The target is a DUF2322 family protein: MTYQQGTTMSTTTLPNIDHVCKLLLYGGPLAQLQGELVKQPDQEISVAVLYQLALRHGVISPTAAREGLALLAAAGPAGDAGRAILERVLAEGDFLAVRVTR

The starting nanobody, numbered sequentially along its chain: QVQLQESGGGLVQPGGSLRLSCAASGFTFGSYHMYWVRQAPEKGLEWVSTISPDGGSTYYADSVKGRFTVSRDNAKNTLYLQMNSLKPEDAAQYYCAKLEGPDAIPDPGYRGQGTQVTVSS

Predicted complex (target, then binder):
Amino acid sequence: MTYQQGTTMSTTTLPNIDHVCKLLLYGGPLAQLQGELVKQPDQEISVAVLYQLALRHGVISPTAAREGLALLAAAGPAGDAGRAILERVLAEGDFLAVRVTR
Amino acid sequence: QVQLQESGGGLVQPGGSLRLSCAASGFTFGSYHMYWVRQAPEKGLEWVSTISPDGGSTYYADSVKGRFTVSRDNAKNTLYLQMNSLKPEDAAQYYCAKLEGPDAIPDPGYRGQGTQVTVSS
């Protein structure tokens, strides 16, 4: 499902993720793997939003995380995994680099 | 091949300033986000700052916001971190890094040895 960005969750344009099997989430330049987000039907919007944040911001910093939480605000359960990751970034003041597996 | 070399660290008193530099080669420097991370002995890696390819957007960890300034000179392939009002908790090995996009093939470009910042008691 594709969403266009707006003030409501009616439509938000998100990147194409057909090529994505999962997102690998790394802390820092030494590529320490800290988590992953598998593209499954019940969490595709979480994958699309985190992927978009990486494209736009380079890393998922606290600034990026606030933007991502806004995008996921009305996503329902499909946004749960994404929100959990982004809330952790905010709580810890950390960042994540994102890599796609295909 | 990507090479990154950090410099400018040293011993400084609390409240002092340092300017770190990162010389980049082996890639089109102006096309990439760059970032600074640091590692203290009792902490894992901590993100410090990120800068966009053209330098127009900068981002900072809350712990350094207002005290540190990231900048870049794309003509000199150099990334900078101006660190003011240094505190003991800023003491760490500082690394610069080239940020790959999420679709990039894994890149061994994280090859700097870092530069040590020590804040005296």

The structures and binding effects described here are all computed predictions, and none has been measured.

## Design 1: D103M

The binder's Asp103, in CDR3, hydrogen-bonds to target His19 and Tyr51 and rests against the tyrosine. Replacing it with methionine is predicted to be harmful, so the starting design remains the parent sequence. No reliable pose emerges for the mutant. Methionine offers neither the charge nor the hydrogen bonding of a carboxylate, which may account for the loss.

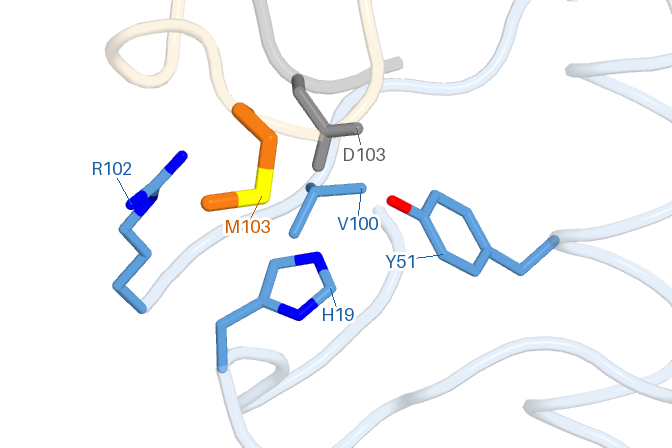
D103M is shown with the old side chain in gray, the new one in orange, and target His19, Tyr51, Val100 and Arg102 in blue. Each close-up shows one of several predicted models, with close polar atoms joined by dashes; the discussion ignores those that don't recur across predictions.

## Design 2: H33L and P102L

Binder His33, in CDR1, lies against target Gly58. Binder Pro102, in CDR3, sits among target Tyr51, Ala54, Leu55 and Val98 and shares a backbone hydrogen bond with target Val100. The calculation disfavors putting leucine at both positions. The binder can no longer be placed with confidence, and neither mutation can be blamed alone.

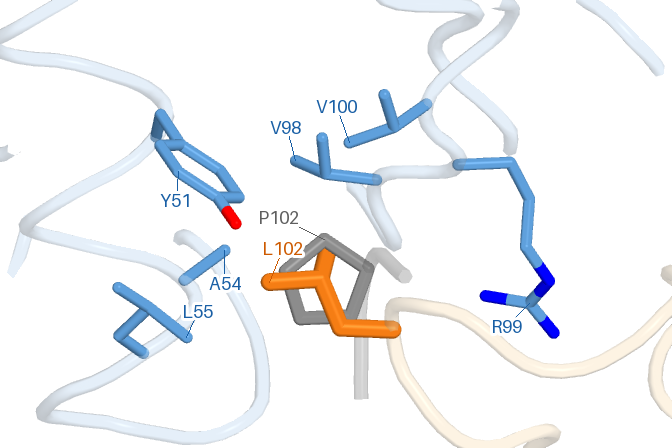
P102L is shown with target Tyr51, Ala54, Leu55, Val98, Arg99 and Val100.

## Design 3: I105E

Ile105 in the binder's CDR3 has no consistent contact with the target. Glutamate here is predicted to be highly advantageous, and this design becomes the parent sequence.

Glu105 only grazes target Arg99. Elsewhere, binder His33 gains a hydrogen bond to the backbone of target Arg56 and binder Trp47 meets target Thr63, while binder Leu45 leaves target Leu30. Exchanging an unused hydrophobic group for a negative charge near an arginine may help settle the loop, though so faint a contact does not explain the size of the gain.

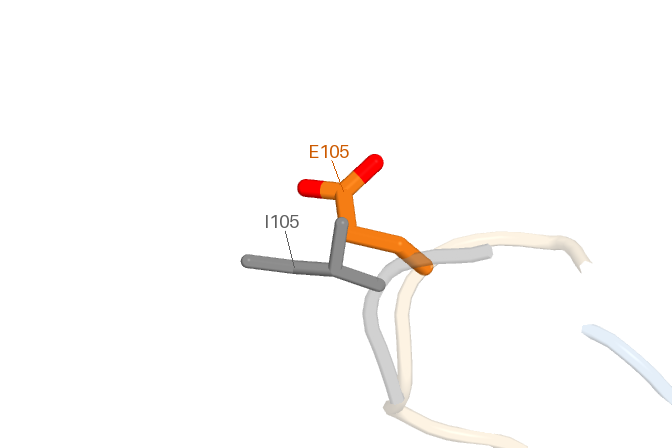
I105E is shown with no target residue close enough to be drawn.

## Design 4: P108E

Binder Pro108, late in CDR3, brushes target Leu30 and Ala31. Its mutation to glutamate is strongly disfavored by the calculation. Glu108 finds no lasting partner. Since little direct contact is lost, the proline may matter mainly because its ring restricts the loop's backbone.

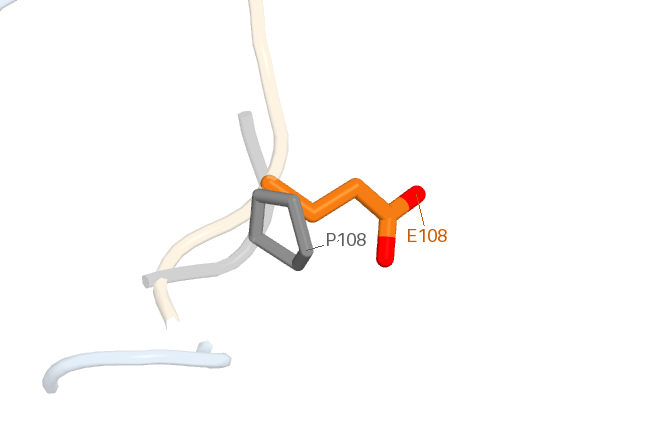
P108E is shown with no target residue within drawing distance.

## Design 5: E100Q and G101L

In CDR3, binder Glu100 makes a backbone hydrogen bond to target Arg99, and binder Gly101 lightly touches target Val98 and Arg99. Changing them to glutamine and leucine is predicted to be very damaging. There is no trustworthy pose to inspect. Leucine might crowd a turn that glycine makes easily, but its effect cannot be separated from that of E100Q.

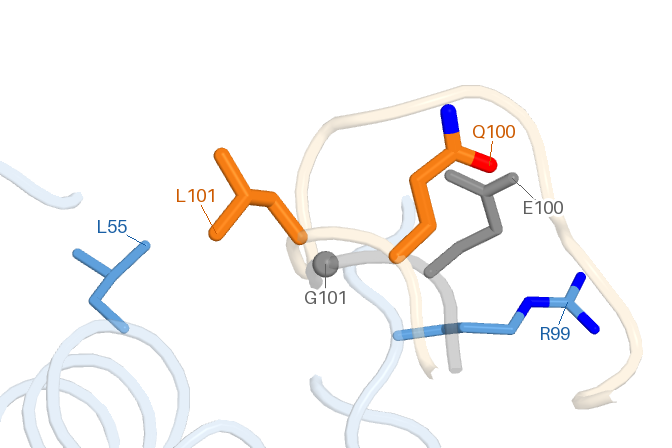
E100Q and G101L are shown with target Leu55 and Arg99.

## Design 6: Y59S and G109F

Binder Tyr59, in CDR2, leans on target His57 and Thr63, while binder Gly109, in CDR3, just reaches target Leu30. The calculation strongly disfavors this pair and yields no dependable structure. Removing an aromatic ring from the interface could be responsible, as could adding one where there was no side chain.

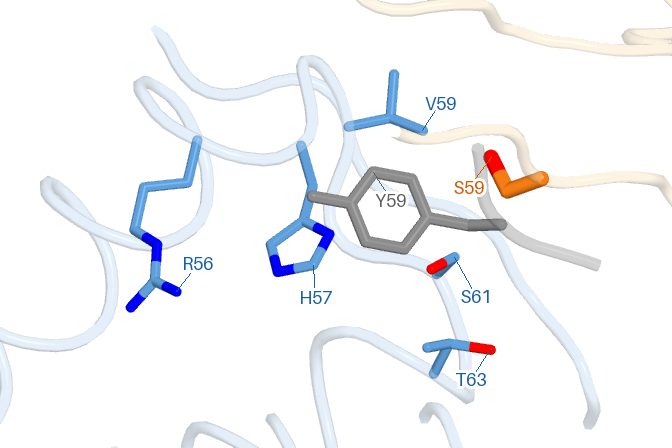
Y59S is shown with target Arg56, His57, Val59, Ser61 and Thr63.

## Design 7: H33Y and A104D

Binder His33 hydrogen-bonds to the backbone of target Arg56 and lies against target His57 and Gly58. Binder Ala104, in CDR3, skims target Arg99. Together, the two mutations are predicted to be very harmful.

Tyr33 bonds to the backbone of target His57 instead and extends its packing to target Val59, while Asp104 forms a backbone hydrogen bond to target Arg99. The pose shifts, separating binder Tyr35 from target Gly58 and Val59, and binder Trp47 from target Thr63. The larger ring may push its neighbours out of register, although it is not tested alone.

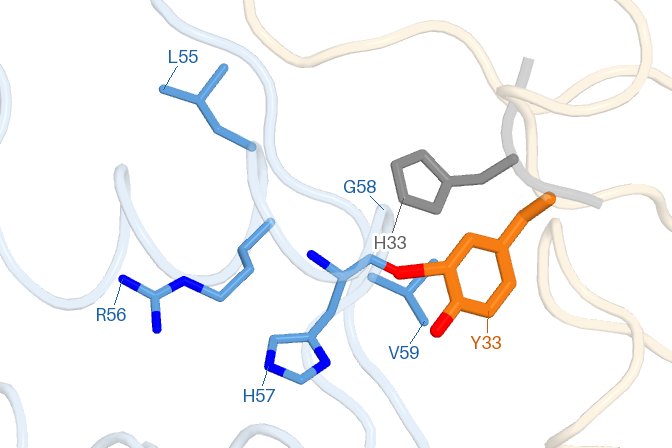
H33Y is shown with target Leu55, Arg56, His57, Gly58 and Val59.

## Design 8: P108L

Leucine replaces binder Pro108, which has only glancing contact with target Leu30 and Ala31. The calculation disfavors the change. Leu108 does settle against target Tyr26 and Arg99, so added contact is not enough. As with glutamate, losing proline's backbone restraint is a plausible cost, perhaps partly offset here by the new packing.

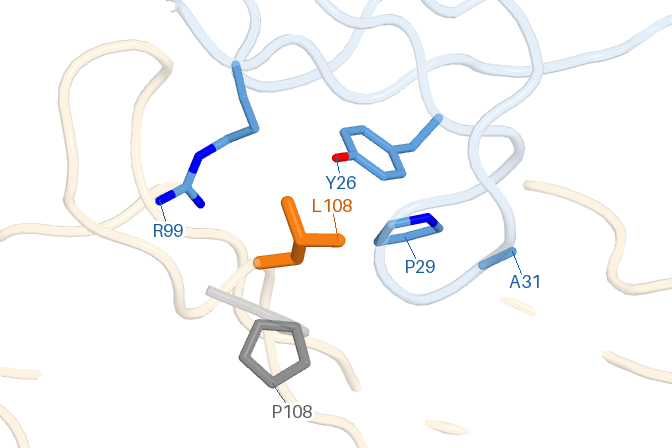
P108L is shown with target Tyr26, Pro29, Ala31 and Arg99, with the old binder laid onto the new pose.

## Design 9: G101Y

Binder Gly101, at the edge of target Val98 and Arg99, becomes tyrosine. The predicted effect is severely damaging. Binder Tyr101 and Ala104 each gain a backbone hydrogen bond to target Arg99, but binder His33, Tyr35 and Trp47 lose their packing against target His57, Gly58 and Thr63, respectively. Accommodating a bulky residue in this turn appears to disturb the rest of the interface.

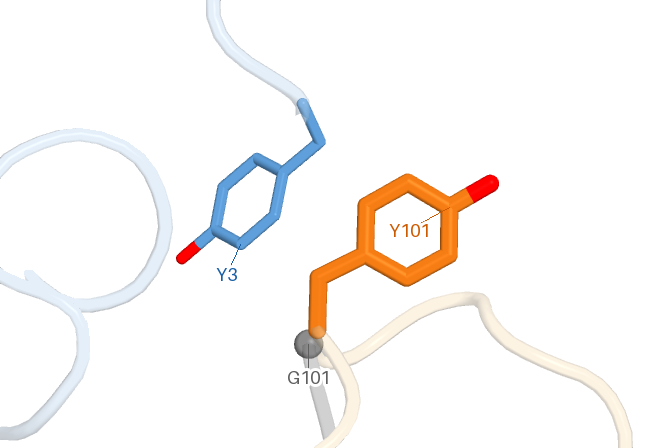
G101Y is shown with target Tyr3.

## Design 10: L99V and G101S

Binder Leu99, near the start of CDR3, contacts target Pro29, and binder Gly101 grazes target Val98 and Arg99. Valine and serine at these positions are predicted to be helpful, and both join I105E in the parent sequence.

Val99 sits against target Gly58 and Val59, while Ser101 only brushes target Arg99. Binder Tyr35 trades target Gly58 for Phe95. The shorter valine may fit this target loop better, and serine may be small enough to avoid crowding, but the credit belongs to the pair.

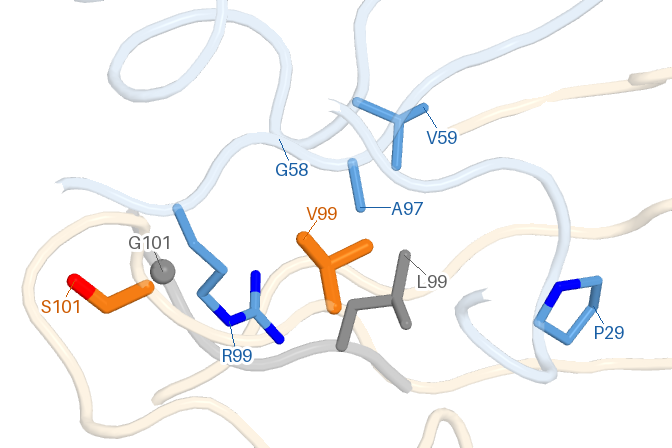
L99V and G101S are shown with target Pro29, Gly58, Val59, Ala97 and Arg99.

## Design 11: P102I and D103N

Binder Pro102 occupies the patch formed by target Tyr51, Ala54, Leu55 and Val98, and binder Asp103 hydrogen-bonds to target His19 and Tyr51. This double mutation is heavily disfavored by the calculation.

Ile102 keeps proline's contacts and adds packing against target Val100, and binder Pro106 reaches target Tyr26. Asn103, however, holds no steady contact. Loss of the carboxylate is a reasonable suspect, in line with D103M, though the branched isoleucine could also strain the loop.

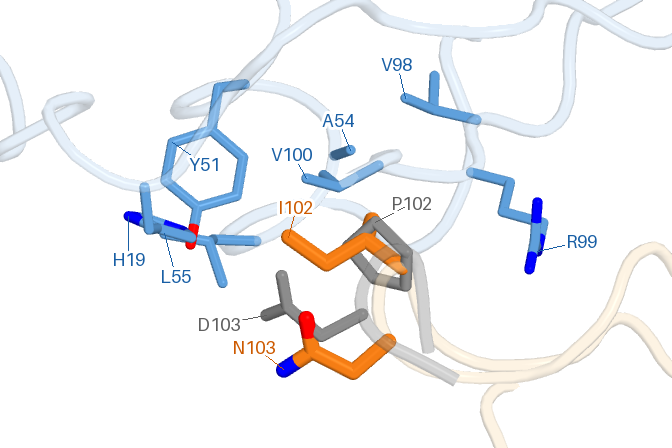
P102I and D103N are shown with target His19, Tyr51, Ala54, Leu55 and Val98 through Val100.

## Design 12: Y59N

Binder Tyr59, which spans target His57 and Thr63, is shortened to asparagine. This is predicted to be very harmful. Asn59 retains only the Thr63 contact, and that target threonine loses both its packing with binder Trp47 and its backbone hydrogen bond with binder Tyr60. The aromatic ring seems to cover target His57 while also supporting nearby framework contacts.

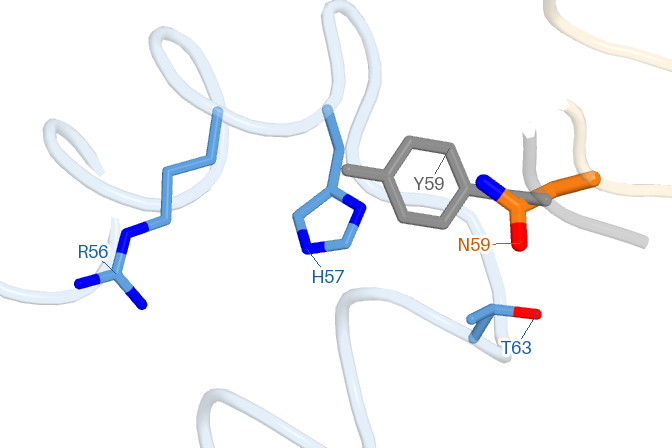
Y59N is shown with target Arg56, His57 and Thr63.

## Design 13: P102M and A104D

Binder Pro102 lies among target Tyr51, Ala54, Leu55 and Val98, and binder Ala104 scarcely reaches target Arg99. The calculation favors methionine and aspartate here, and both are carried into the parent sequence.

Met102 preserves proline's packing and its backbone bond with target Val100, and now also presses against that valine. Target Arg99 gains a backbone hydrogen bond with binder Asp104 and contact with binder Pro106. Binder Asp103 lets go of target His19 and Tyr51, so those bonds are dispensable in this setting. Flexible methionine may mould to the hydrophobic patch while aspartate suits the nearby arginine, but their contributions are not separated.

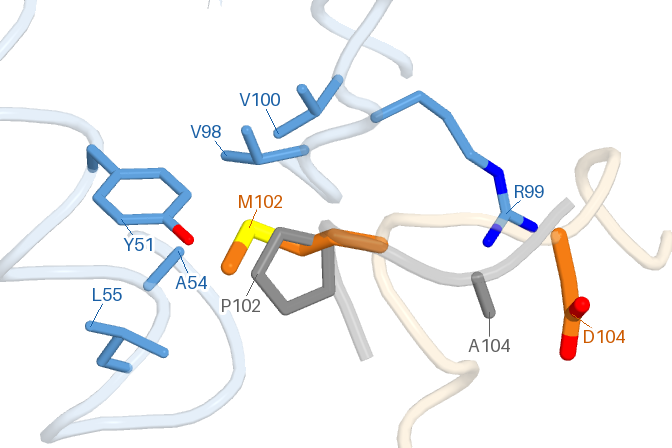
P102M and A104D are shown with target Tyr51, Ala54, Leu55, Val98, Arg99 and Val100.

## Design 14: Y59K

In the parent sequence, binder Tyr59 now hydrogen-bonds to the backbone of target Arg56 and rests on target His57. Lysine in its place is predicted to be highly damaging, and no convincing pose is found. Loss of the ring is the common thread with serine and asparagine, and a positive charge near target Arg56 may add to the cost.

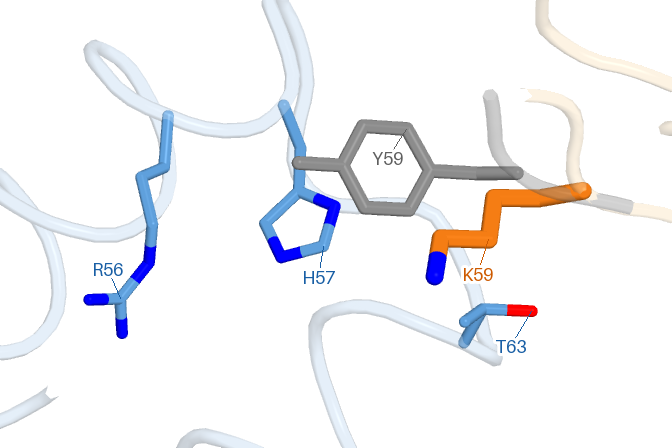
Y59K is shown with target Arg56, His57 and Thr63.

## Design 15: E105Q and P108V

Both binder residues make only faint contacts, Glu105 with target Arg99 and Pro108 with target Pro29, Leu30 and Ala31. The calculation strongly disfavors mutating them together. Neither Gln105 nor Val108 engages the target steadily. Binder Trp47 gains a backbone bond with target Gly93, but binder Leu45 leaves target Pro29 and binder Asp104 loses its bond to target Arg99. Both the missing charge and the missing proline could contribute.

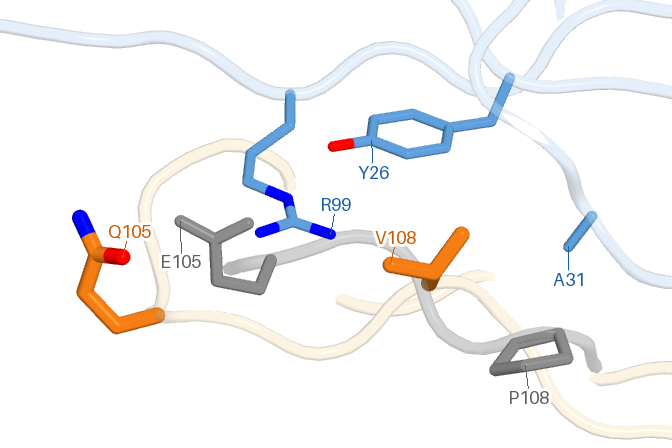
P108V and E105Q are shown with target Tyr26, Ala31 and Arg99, with the old binder laid onto the new pose.

## Design 16: E100P

Binder Glu100, by now only skimming target Arg99, becomes proline. The mutation is predicted to be advantageous and enters the parent sequence. Pro100 nestles against target Ala97, while binder Leu45 gains packing with target Phe95 and binder Tyr59 with target Arg56. Proline probably offers a small nonpolar surface to the alanine and stiffens CDR3 in a suitable shape.

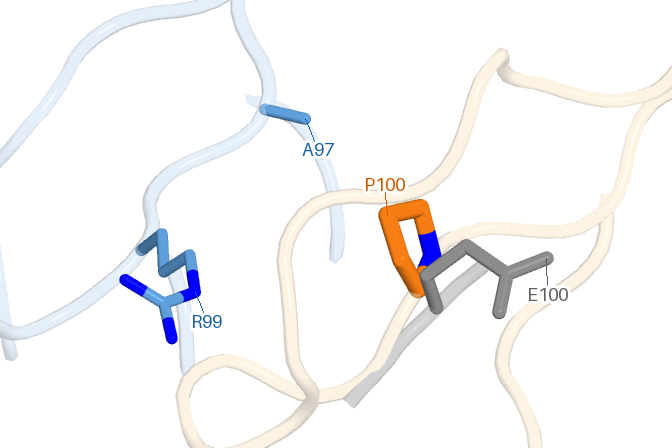
E100P is shown with target Ala97 and Arg99.

## Design 17: M102F and P106D

Binder Met102 contacts target Tyr51, Ala54, Leu55, Val98 and Val100, and binder Pro106 leans on target Arg99. Substituting phenylalanine and aspartate is predicted to be harmful. Phe102 keeps the same partners, whereas Asp106 only grazes target Arg99, which gains a backbone hydrogen bond with binder Glu105. The cost may come from losing proline's packing and rigidity, or from a poorer fit of the aromatic ring.

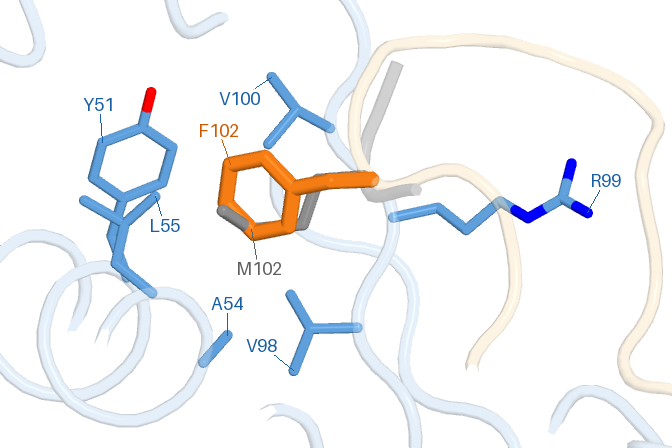
M102F is shown with target Tyr51, Ala54, Leu55, Val98, Arg99 and Val100.

## Design 18: M102L and P106S

Leucine replaces binder Met102 on the same hydrophobic patch, and serine replaces binder Pro106 beside target Arg99. The combination is disfavored by the calculation. Leu102 reproduces methionine's contacts, but Ser106 has no stable partner. Binder Asp103 regains its hydrogen bonds to target His19 and Tyr51 while losing a salt bridge with target Arg102. A loop loosened by removal of the proline would fit this result and the previous one, although position 102 changes in both.

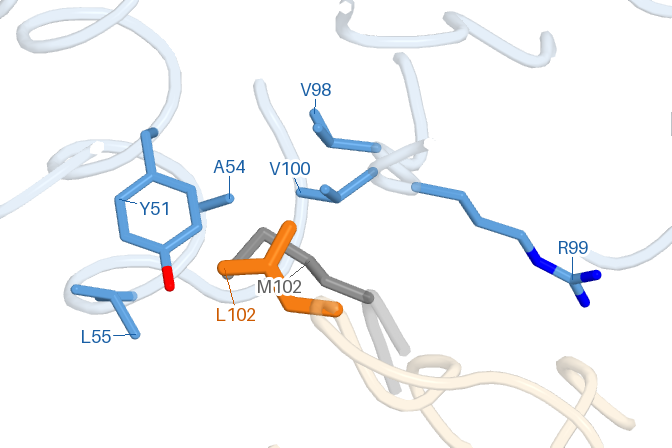
M102L is shown with target Tyr51, Ala54, Leu55, Val98, Arg99 and Val100.

## What the predictions favor

Design 16 is the best overall, and the calculation strongly favors it over the start. It carries L99V, E100P, G101S, P102M, A104D and I105E.

Its sequence: QVQLQESGGGLVQPGGSLRLSCAASGFTFGSYHMYWVRQAPEKGLEWVSTISPDGGSTYYADSVKGRFTVSRDNAKNTLYLQMNSLKPEDAAQYYCAKVPSMDDEPDPGYRGQGTQVTVSS

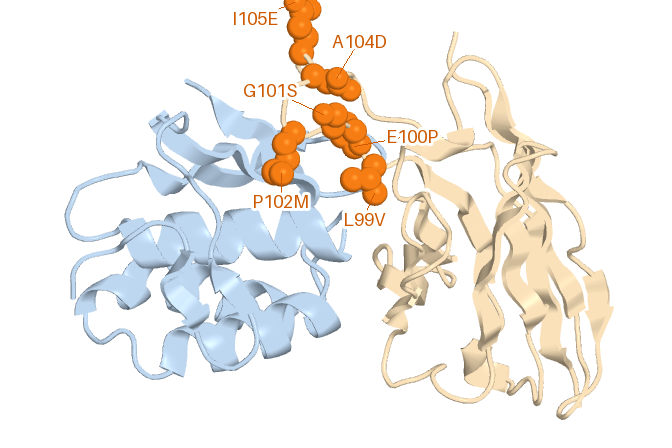
The whole final complex is shown with the target in pale blue, the binder in pale orange, and side chains that differ from the start as orange spheres.

The predictions favor a binder that covers target Arg56 through Gly58 with His33 and Tyr59, both hydrogen-bonded to the Arg56 backbone. Every replacement tried for Tyr59 is strongly disfavored, which argues for keeping its ring. The case for His33 rests on paired mutations. Alongside them, binder Tyr35, Val37, Leu45 and Trp47 surround target Phe95 with aromatic and aliphatic side chains, and binder Asp62 pairs with target Arg66, though none of these is varied.

In CDR3, the favored arrangement places compact, nonpolar Val99 and Pro100 against target Gly58, Val59 and Ala97. A hydrophobic residue at binder position 102 covers the patch around target Tyr51 and Leu55 while its backbone bonds to target Val100. Methionine is the best-supported choice, although it is never tested alone. Acidic residues at binder positions 103 to 105 suit the neighbourhood of target Arg99 and Arg102, with I105E giving the clearest predicted gain.

The predictions also favor a small residue at binder position 101, proline at 108 and, less certainly, proline at 106. They argue against bulk at 101, against removing the charge at 103 or 105, and against adding a local contact at the expense of the packing made by binder His33, Tyr35 and Trp47.